Designing a minibinder against a DUF1553 domain-containing protein

The target, from Cystobacter fuscus: MVVYEPLKTTGATTPNVIDRMALAACARRVSLDVTTPGEALLFKRLELDAQGRLAHREGAPVRDAITSLYQRALLRNPTPTEVDTLSQLSTRMESMGSQTPGRDWMTLACFTVLSSAESVFF

The starting 65-residue minibinder: MTEEEEIEKYEKETKRLFKLAAMAIKEMEEENPGSNSPKAKFIKSIYKRFFPKYKRFEEEIKKER

A model of the two together, with the target as the first chain:
């Protein structure tokens, strides 16, 4: 697990730097919105229950968060298909065994939007 | 926490999240097998972004020697 040696000496291919930066930016935004709700930009209306799950997975708060992601990252509204698909992702975080399903969903939804072909300049 | 410990924590979290996403989106892709519907196309486009990255991390771990 020591990764301090250059990967090129082993022939390994490093992950895409842009994708790493997008995920890091998303994780920071989620942390800020969750810890400082009065200054939240993307996830203002989302509530987490005692198990870290989204309290309103199929309600307006999730749809509003997805809308905010598209508006801020892509300068457009999401399509109904995009809303439905990303909303469906929220229930998968729990079934896939996440111990922080609400935060994981927020991070991954953000990454999905930021990493789309339309946000290549973001 | 040291700078090195923060980097290691971040890398571990990144791998966890990509694995989680790849598994979830793959399941959604299998539930939507039609290639022409808008939903199937959108799921496939998302899957293409997560799965290769997860596989790359997995291969790098296996080549750790």
């Amino acid at each position: 697990m020591v990764v301090y040696e250059p990967l090129k000496t082993t022939g390994a291919t490093t992950p895409n730097v842009i994708d790493r930066m997008a995920l890091a930016a998303c994780a920071r935004r989620v942390s800020l919105d969750v810890t400082t709700p009065g200054e939240a930009l993307l996830f203002k209306r989302l509530e987490l229950d005692a198990q870290g799950r989204l309290a309103h997975r199929e309600g307006a708060p999730v749809r509003d968060a997805i809308t905010s992601l598209y508006q801020r990252a892509l300068l457009r509204n999401p399509t109904p298909t995009e809303v439905d698909t990303l909303s469906q992702l929220s229930t998968r975080m729990e079934s896939m065994g996440s111990q922080t399903p609400g935060r994981d969903w927020m991070t991954l939804a953000c990454f999905t939007v930021l990493s789309s072909a339309e946000s290549v300049f973001f | 926490m040291t700078e090195e410990e923060e980097i290691e924590k971040y890398e571990k979290e990144t791998k966890r999240l990509f694995k989680l996403a790849a598994m979830a989106i793959k399941e959604m892709e299998e539930e939507n097998p039609g290639s022409n519907s808008p939903k199937a196309k959108f799921i496939k486009s998302i899957y293409k972004r997560f799965f290769p990255k997860y596989k790359r991390f997995e291969e790098e771990i296996k080549k750790e020697r």

The site was largely helical, with the target's Leu23, Leu108 and Phe111 forming a hydrophobic patch, Met93 and Met96 nearby, and charges at Asp19, Arg20, Asp84, Arg92 and Asp104. Two binder helices lay against it. Every structure and binding effect here was computed, and none was measured. Each variant was built on and compared with the baseline, the best design up to that point.

1. E27L+E31K made for a worse predicted binder. On the binder's first helix, both glutamates had formed salt bridges with target Arg92. Leu27 kept only the contact with target Met96, while Lys31 put a positive charge beside the arginine. Trading attraction for repulsion probably hurt, and the baseline stayed.

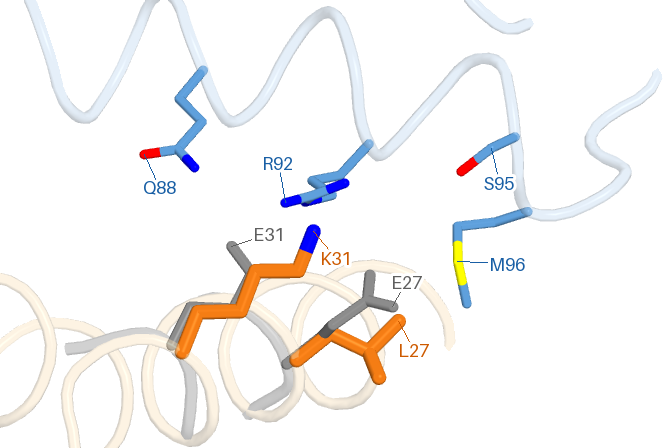
E27L+E31K near target Arg92 and Met96, with old side chains in gray, new ones in orange and target residues in blue. Each close-up shows one of several predicted models, with close polar atoms joined by dashes; some don't hold up in repeat predictions, and the text doesn't count them.

2. With I46L+F50Y in the second helix, predicted binding improved. Leu46 only grazed target Thr112, against which isoleucine had packed. Tyr50 lost contact with target Leu108 but stayed on Phe111, and its hydroxyl allowed a hydrogen bond to Thr112. That bond was a plausible source of the gain, although the swaps were not separated. The pair entered the baseline.

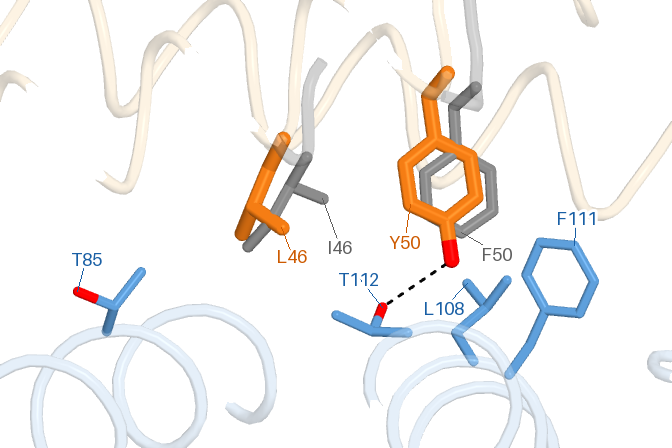
I46L+F50Y beside target Thr85, Leu108, Phe111 and Thr112.

3. Under E27I+K39R+F42L+R49G, predicted binding stayed about level. Ile27 and Arg39 gave up salt bridges to target Arg92 and Asp84, and Gly49 dropped hydrogen bonds to target Thr112 and Ser115. Leu42 covered the same target residues as phenylalanine, and binder Phe57 gained contact with target Asn16. The lost polar contacts seemed dispensable or compensated, and the baseline was unchanged.

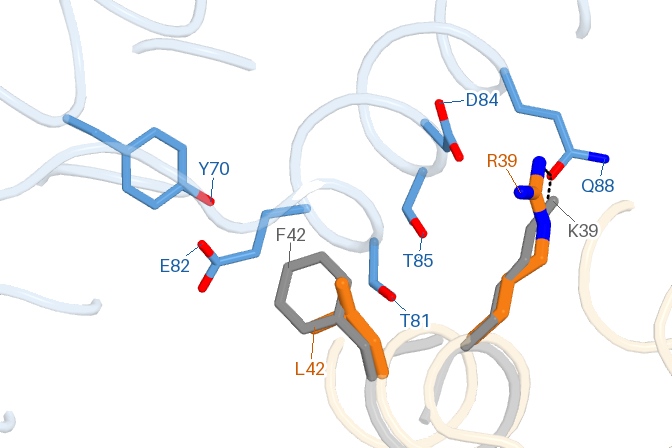
F42L and K39R near target Thr81, Glu82, Asp84, Thr85 and Gln88.

4. The L20T+P38Q+K39N variant was predicted to bind more weakly than the baseline. The smaller, more polar Thr20 still met target Met93 and Met96 but no longer Ser98 or Asp104. Asn39 lost lysine's bonds to target Asp84 and Gln88, while position 38 remained marginal. Binder Lys53 also lost its salt bridge to target Asp19, so the cost could have been shared. The swaps were dropped.

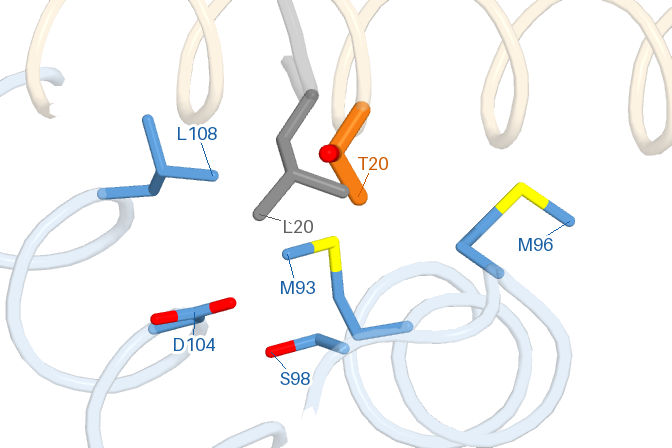
L20T among target Met93, Met96, Ser98 and Asp104.

5. F18R+E31Y came next, and the predicted verdict was a large loss. In the first helix, Phe18 had packed against target Leu23 and Phe111, which arginine hardly reached. Tyr31 rested on target Arg92 without a salt bridge. A charge probably suited the hydrophobic patch poorly, and neither swap was kept.

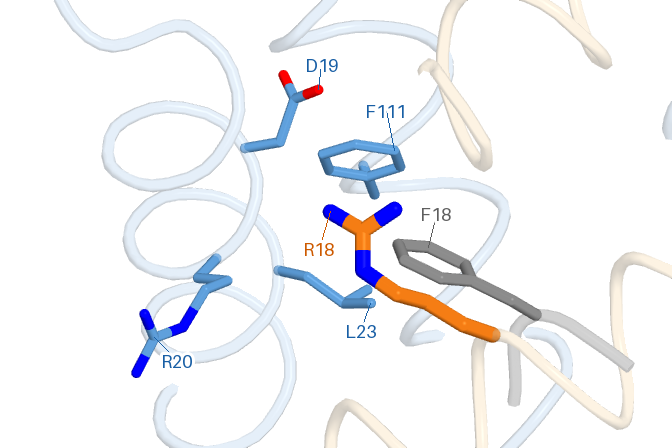
F18R facing target Asp19, Arg20, Leu23 and Phe111.

6. F18E+A21D made for a far worse predicted binder and was discarded. The variant could not be placed reliably on the target, so its contacts were unknown. Both original residues had faced hydrophobic side chains, Ala21 sitting on target Leu108. Stripping water from two carboxylates there would likely be costly.

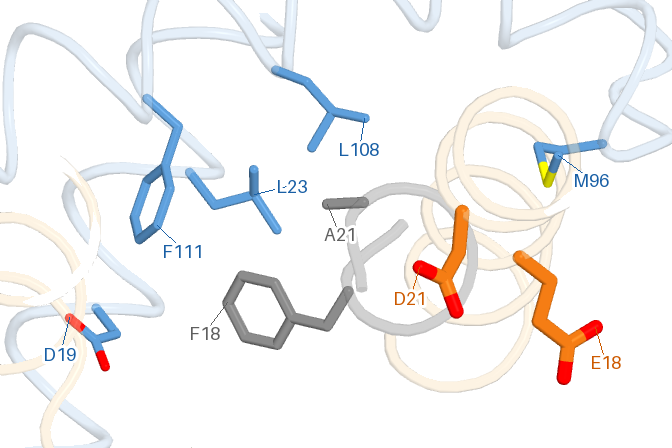
F18E+A21D laid onto the baseline's pose, near target Leu23, Leu108 and Phe111.

7. When E11L+E27Q+R49L+R56N was introduced, predicted binding barely moved. Leu11 replaced a salt bridge to target Arg20 with packing, and Gln27 replaced one to target Arg92 with a hydrogen bond. Leu49 lay against target Ser115, while Asn56 let go of target Asn16. Most of these positions thus kept a partner through different chemistry. The baseline stood.

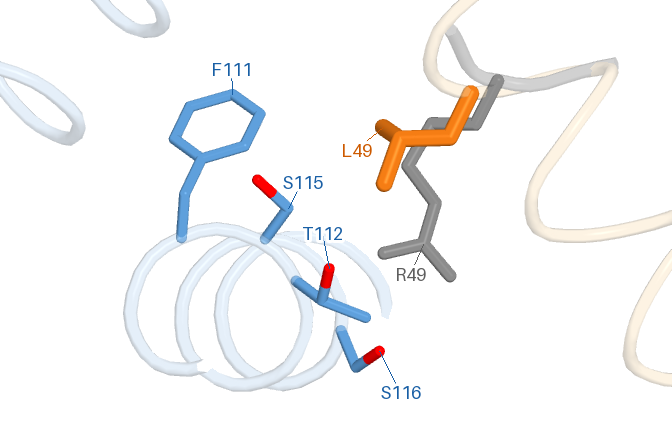
R49L near target Thr112 and Ser115.

8. With L17A+E27F+R49F, predicted binding went down. Leu17 in the first helix had spanned target Leu23, Asp104 and Leu108, whereas alanine only brushed Leu23, and neighboring binder Phe18 lost that contact too. Phe27 packed on target Arg92 and Met96, and Phe49 on target Phe111 and Ser115. The new rings apparently could not offset the thinner central packing, and the set was dropped.

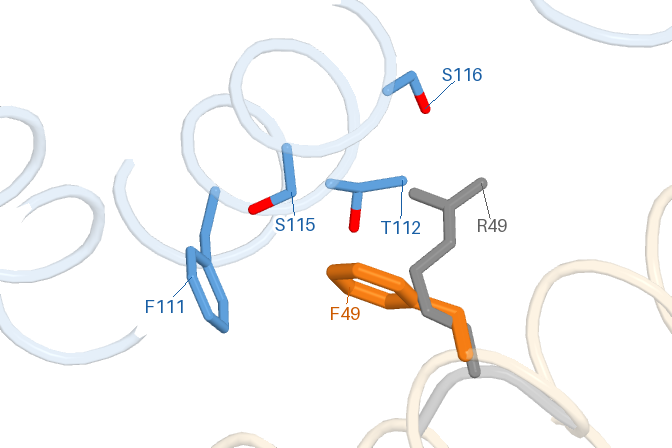
R49F beside target Phe111 and Ser115.

9. The K39A+R49L variant and the baseline were predicted to bind about equally. Ala39 was too short to bond with target Asp84 or Gln88, and Leu49 exchanged hydrogen bonds for packing on target Thr112 and Ser115. Exposed polar bonds compete with water, which may explain why losing them cost so little. The baseline remained.

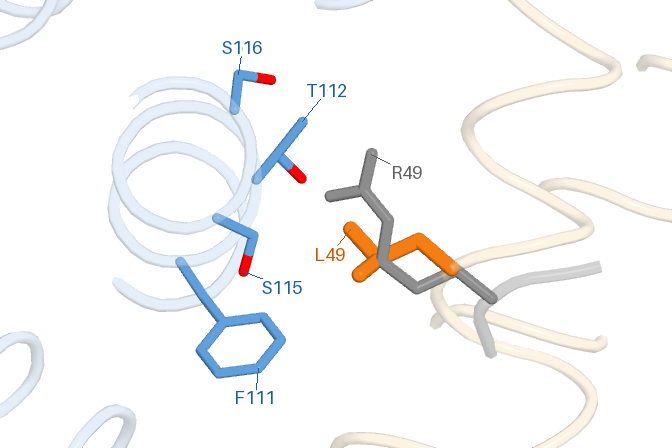
R49L alongside target Thr112, Ser115 and Ser116.

10. For L20I+P38K+P52K+K55L, the predicted verdict was neutral. Ile20 held target Met93 and Met96 but lost Ser98 and Asp104, much as threonine had, though with a fully hydrophobic side chain. Lys38 scarcely reached target Thr81, and positions 52 and 55 had no lasting target contact before or after. Nothing was carried forward.

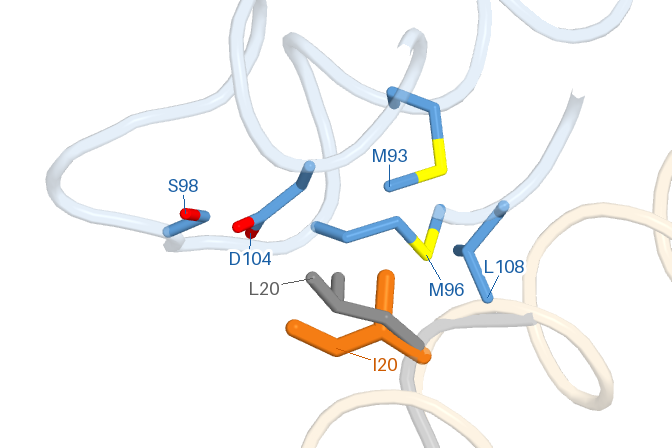
L20I near target Met93, Met96, Ser98 and Asp104.

11. F18H+M23F+K39M made for a much worse predicted binder. His18 barely met target Leu23 and Phe111, and binder Tyr50 lost its hydrogen bond to target Thr112. Binder Phe23 kept the contact with target Met96, and Met39 merely packed on target Asp84. Since alanine had been tolerated at 39, the smaller, polar ring at 18 was the likelier cause. The baseline stayed.

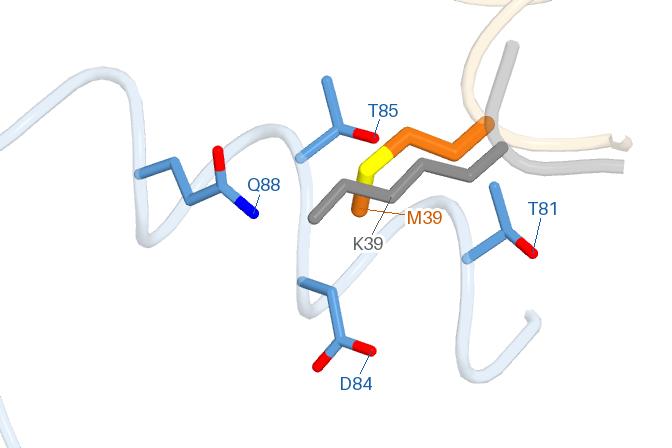
K39M near target Thr81, Asp84, Thr85 and Gln88.

12. When K15R+R49L+K53R+E59K was introduced, predicted binding improved. Arg53 in the second helix kept lysine's salt bridge to target Asp19 and its packing on Phe111, while binder Phe57 gained contacts with target Asn16 and Asp19. Leu49 packed as in earlier neutral variants, and positions 15 and 59 made no steady target contact. Arginine's broad, flat end may have fitted better, but no swap could be credited alone. All four joined the baseline.

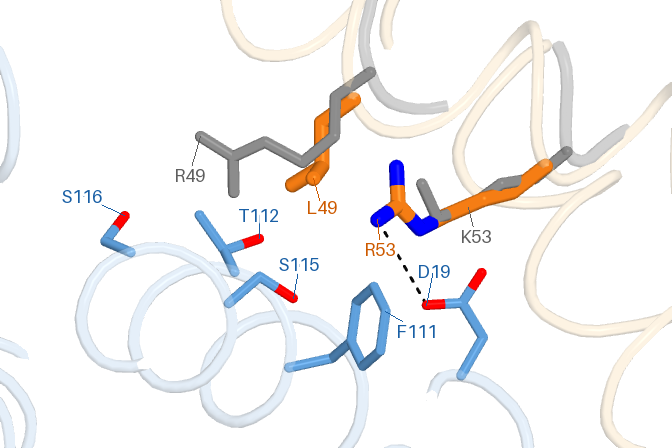
R49L and K53R beside target Asp19, Phe111, Thr112 and Ser115.

13. With E4F+P38L, predicted binding held steady. Position 4 stayed clear of the target, and Leu38, like proline, only skimmed target Thr81. The added hydrophobic groups had little to pack against and were not kept.

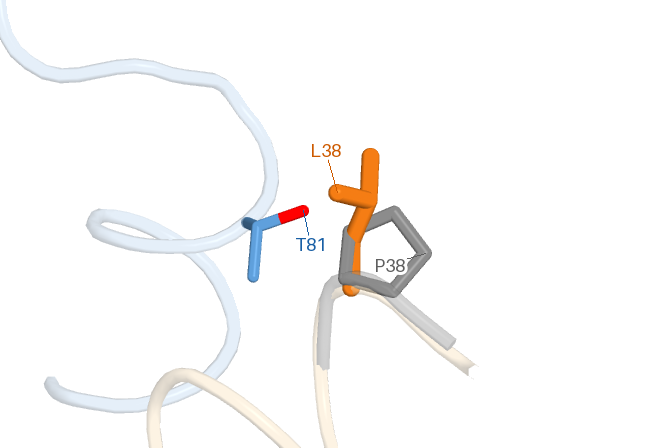
P38L near target Thr81.

14. The L20I+E27Q+E60A variant was predicted to bind more tightly than the baseline. Ile20 packed on target Met93 and Ser98 but lost Met96 and Asp104. Gln27 rested on target Arg92 without the salt bridge, and Ala60 gave up a hydrogen bond to target Asn16. These losses did not explain the gain, and the first two swaps had appeared in neutral variants. The three became part of the baseline.

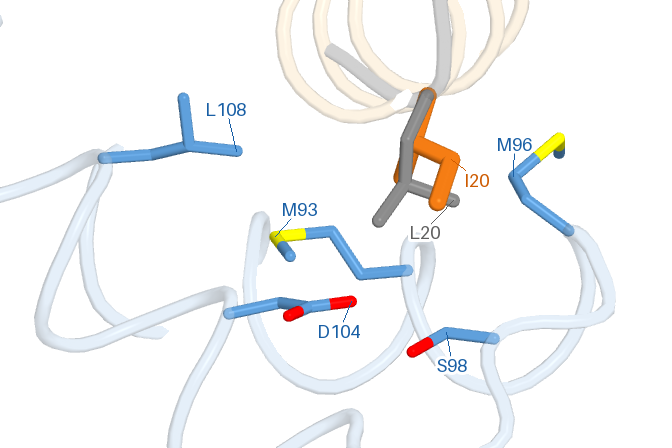
L20I with target Met93, Met96, Ser98, Asp104 and Leu108.

15. For R16Q+K39R+Y50H+F57H, the predicted verdict was a large loss. Binder Gln16 lost the salt bridge to target Asp104, and Arg39 the one to target Asp84. His50 still packed on target Leu108 and Phe111 and bonded to Thr112, but lost tyrosine's backbone hydrogen bonds. His57 abandoned target Asn16, Asp19 and Arg20. K39R had been tolerated before, making the other three likelier causes. None was kept.

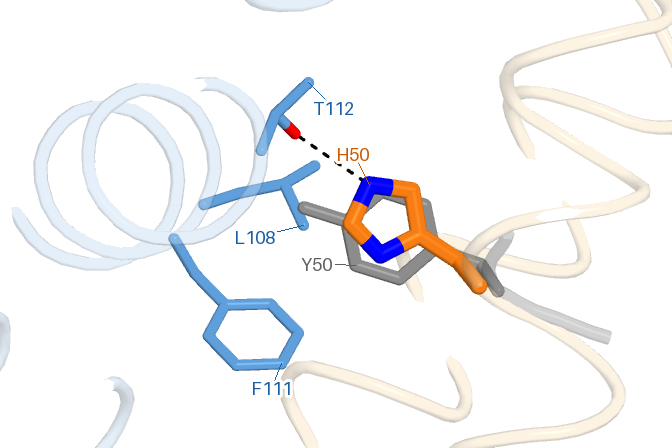
Y50H beside target Leu108, Phe111 and Thr112.

16. A21F+R56Y made for a worse predicted binder. Phe21 reached target Met93, Asp104 and Thr107 as well as Leu108, but binder Ala24 and Met28 each lost a contact, suggesting that the bulky ring displaced the first helix. Tyr56 packed on target Thr14 and Pro15, giving up arginine's bonds to Asn16 and Asp19. The baseline was retained.

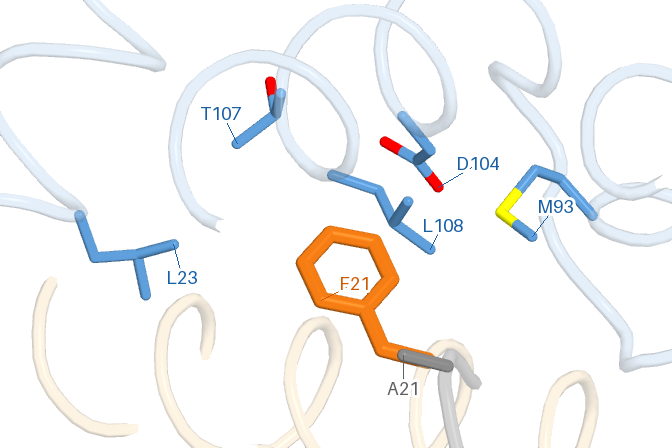
A21F among target Met93, Asp104, Thr107 and Leu108.

17. With E6R+E8I near the start of the first helix, predicted binding improved. Neither position made steady contact with the target before or after, so the contacts offered no explanation. An effect on helix stability or overall charge was possible. Both swaps entered the baseline.

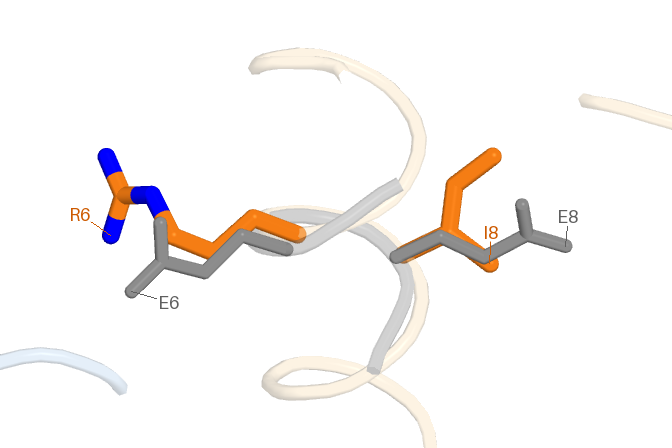
E6R+E8I, with no target residue close enough to be drawn.

That variant was the best overall, with a confidently modelled interface and far better predicted binding than the start. It carried E6R+E8I+K15R+L20I+E27Q+I46L+R49L+F50Y+K53R+E59K+E60A.

The final sequence: MTEEERIIKYEKETRRLFKIAAMAIKQMEEENPGSNSPKAKFIKSLYKLYFPRYKRFEKAIKKER

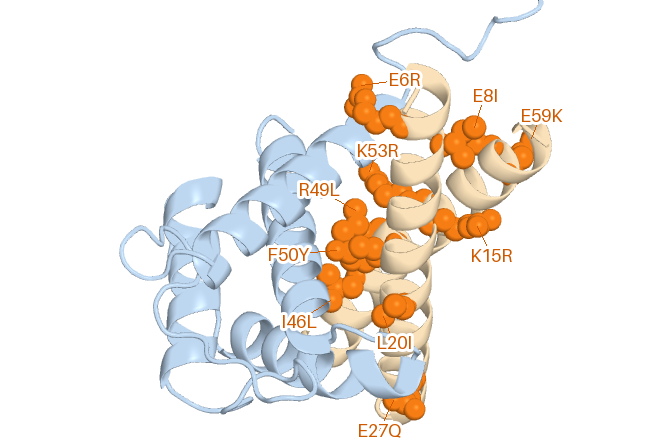
The final complex, with the target in pale blue, the binder in pale orange and side chains that differ from the start as orange spheres.

Most swaps came in groups, so preferences at single positions remained inferences. The predictions favored a hydrophobic center, with binder Leu17, Phe18 and a small Ala21 against target Leu23, Leu108 and Phe111, and leucine or isoleucine at binder position 20 against target Met93. On the second helix, they favored Tyr50, which combined packing with hydrogen bonding to target Thr112, along with Arg53 and Phe57 near target Asp19. The best design also kept salt bridges from binder Arg16, Glu31 and Arg56 to target Asp104, Arg92 and Asp19, respectively, while binder positions 27, 39 and 49 tolerated varied chemistry. The predictions argued against charged or polar residues at binder position 18, charge or bulk at 21, shortening Leu17, and placing a positive charge opposite target Arg92.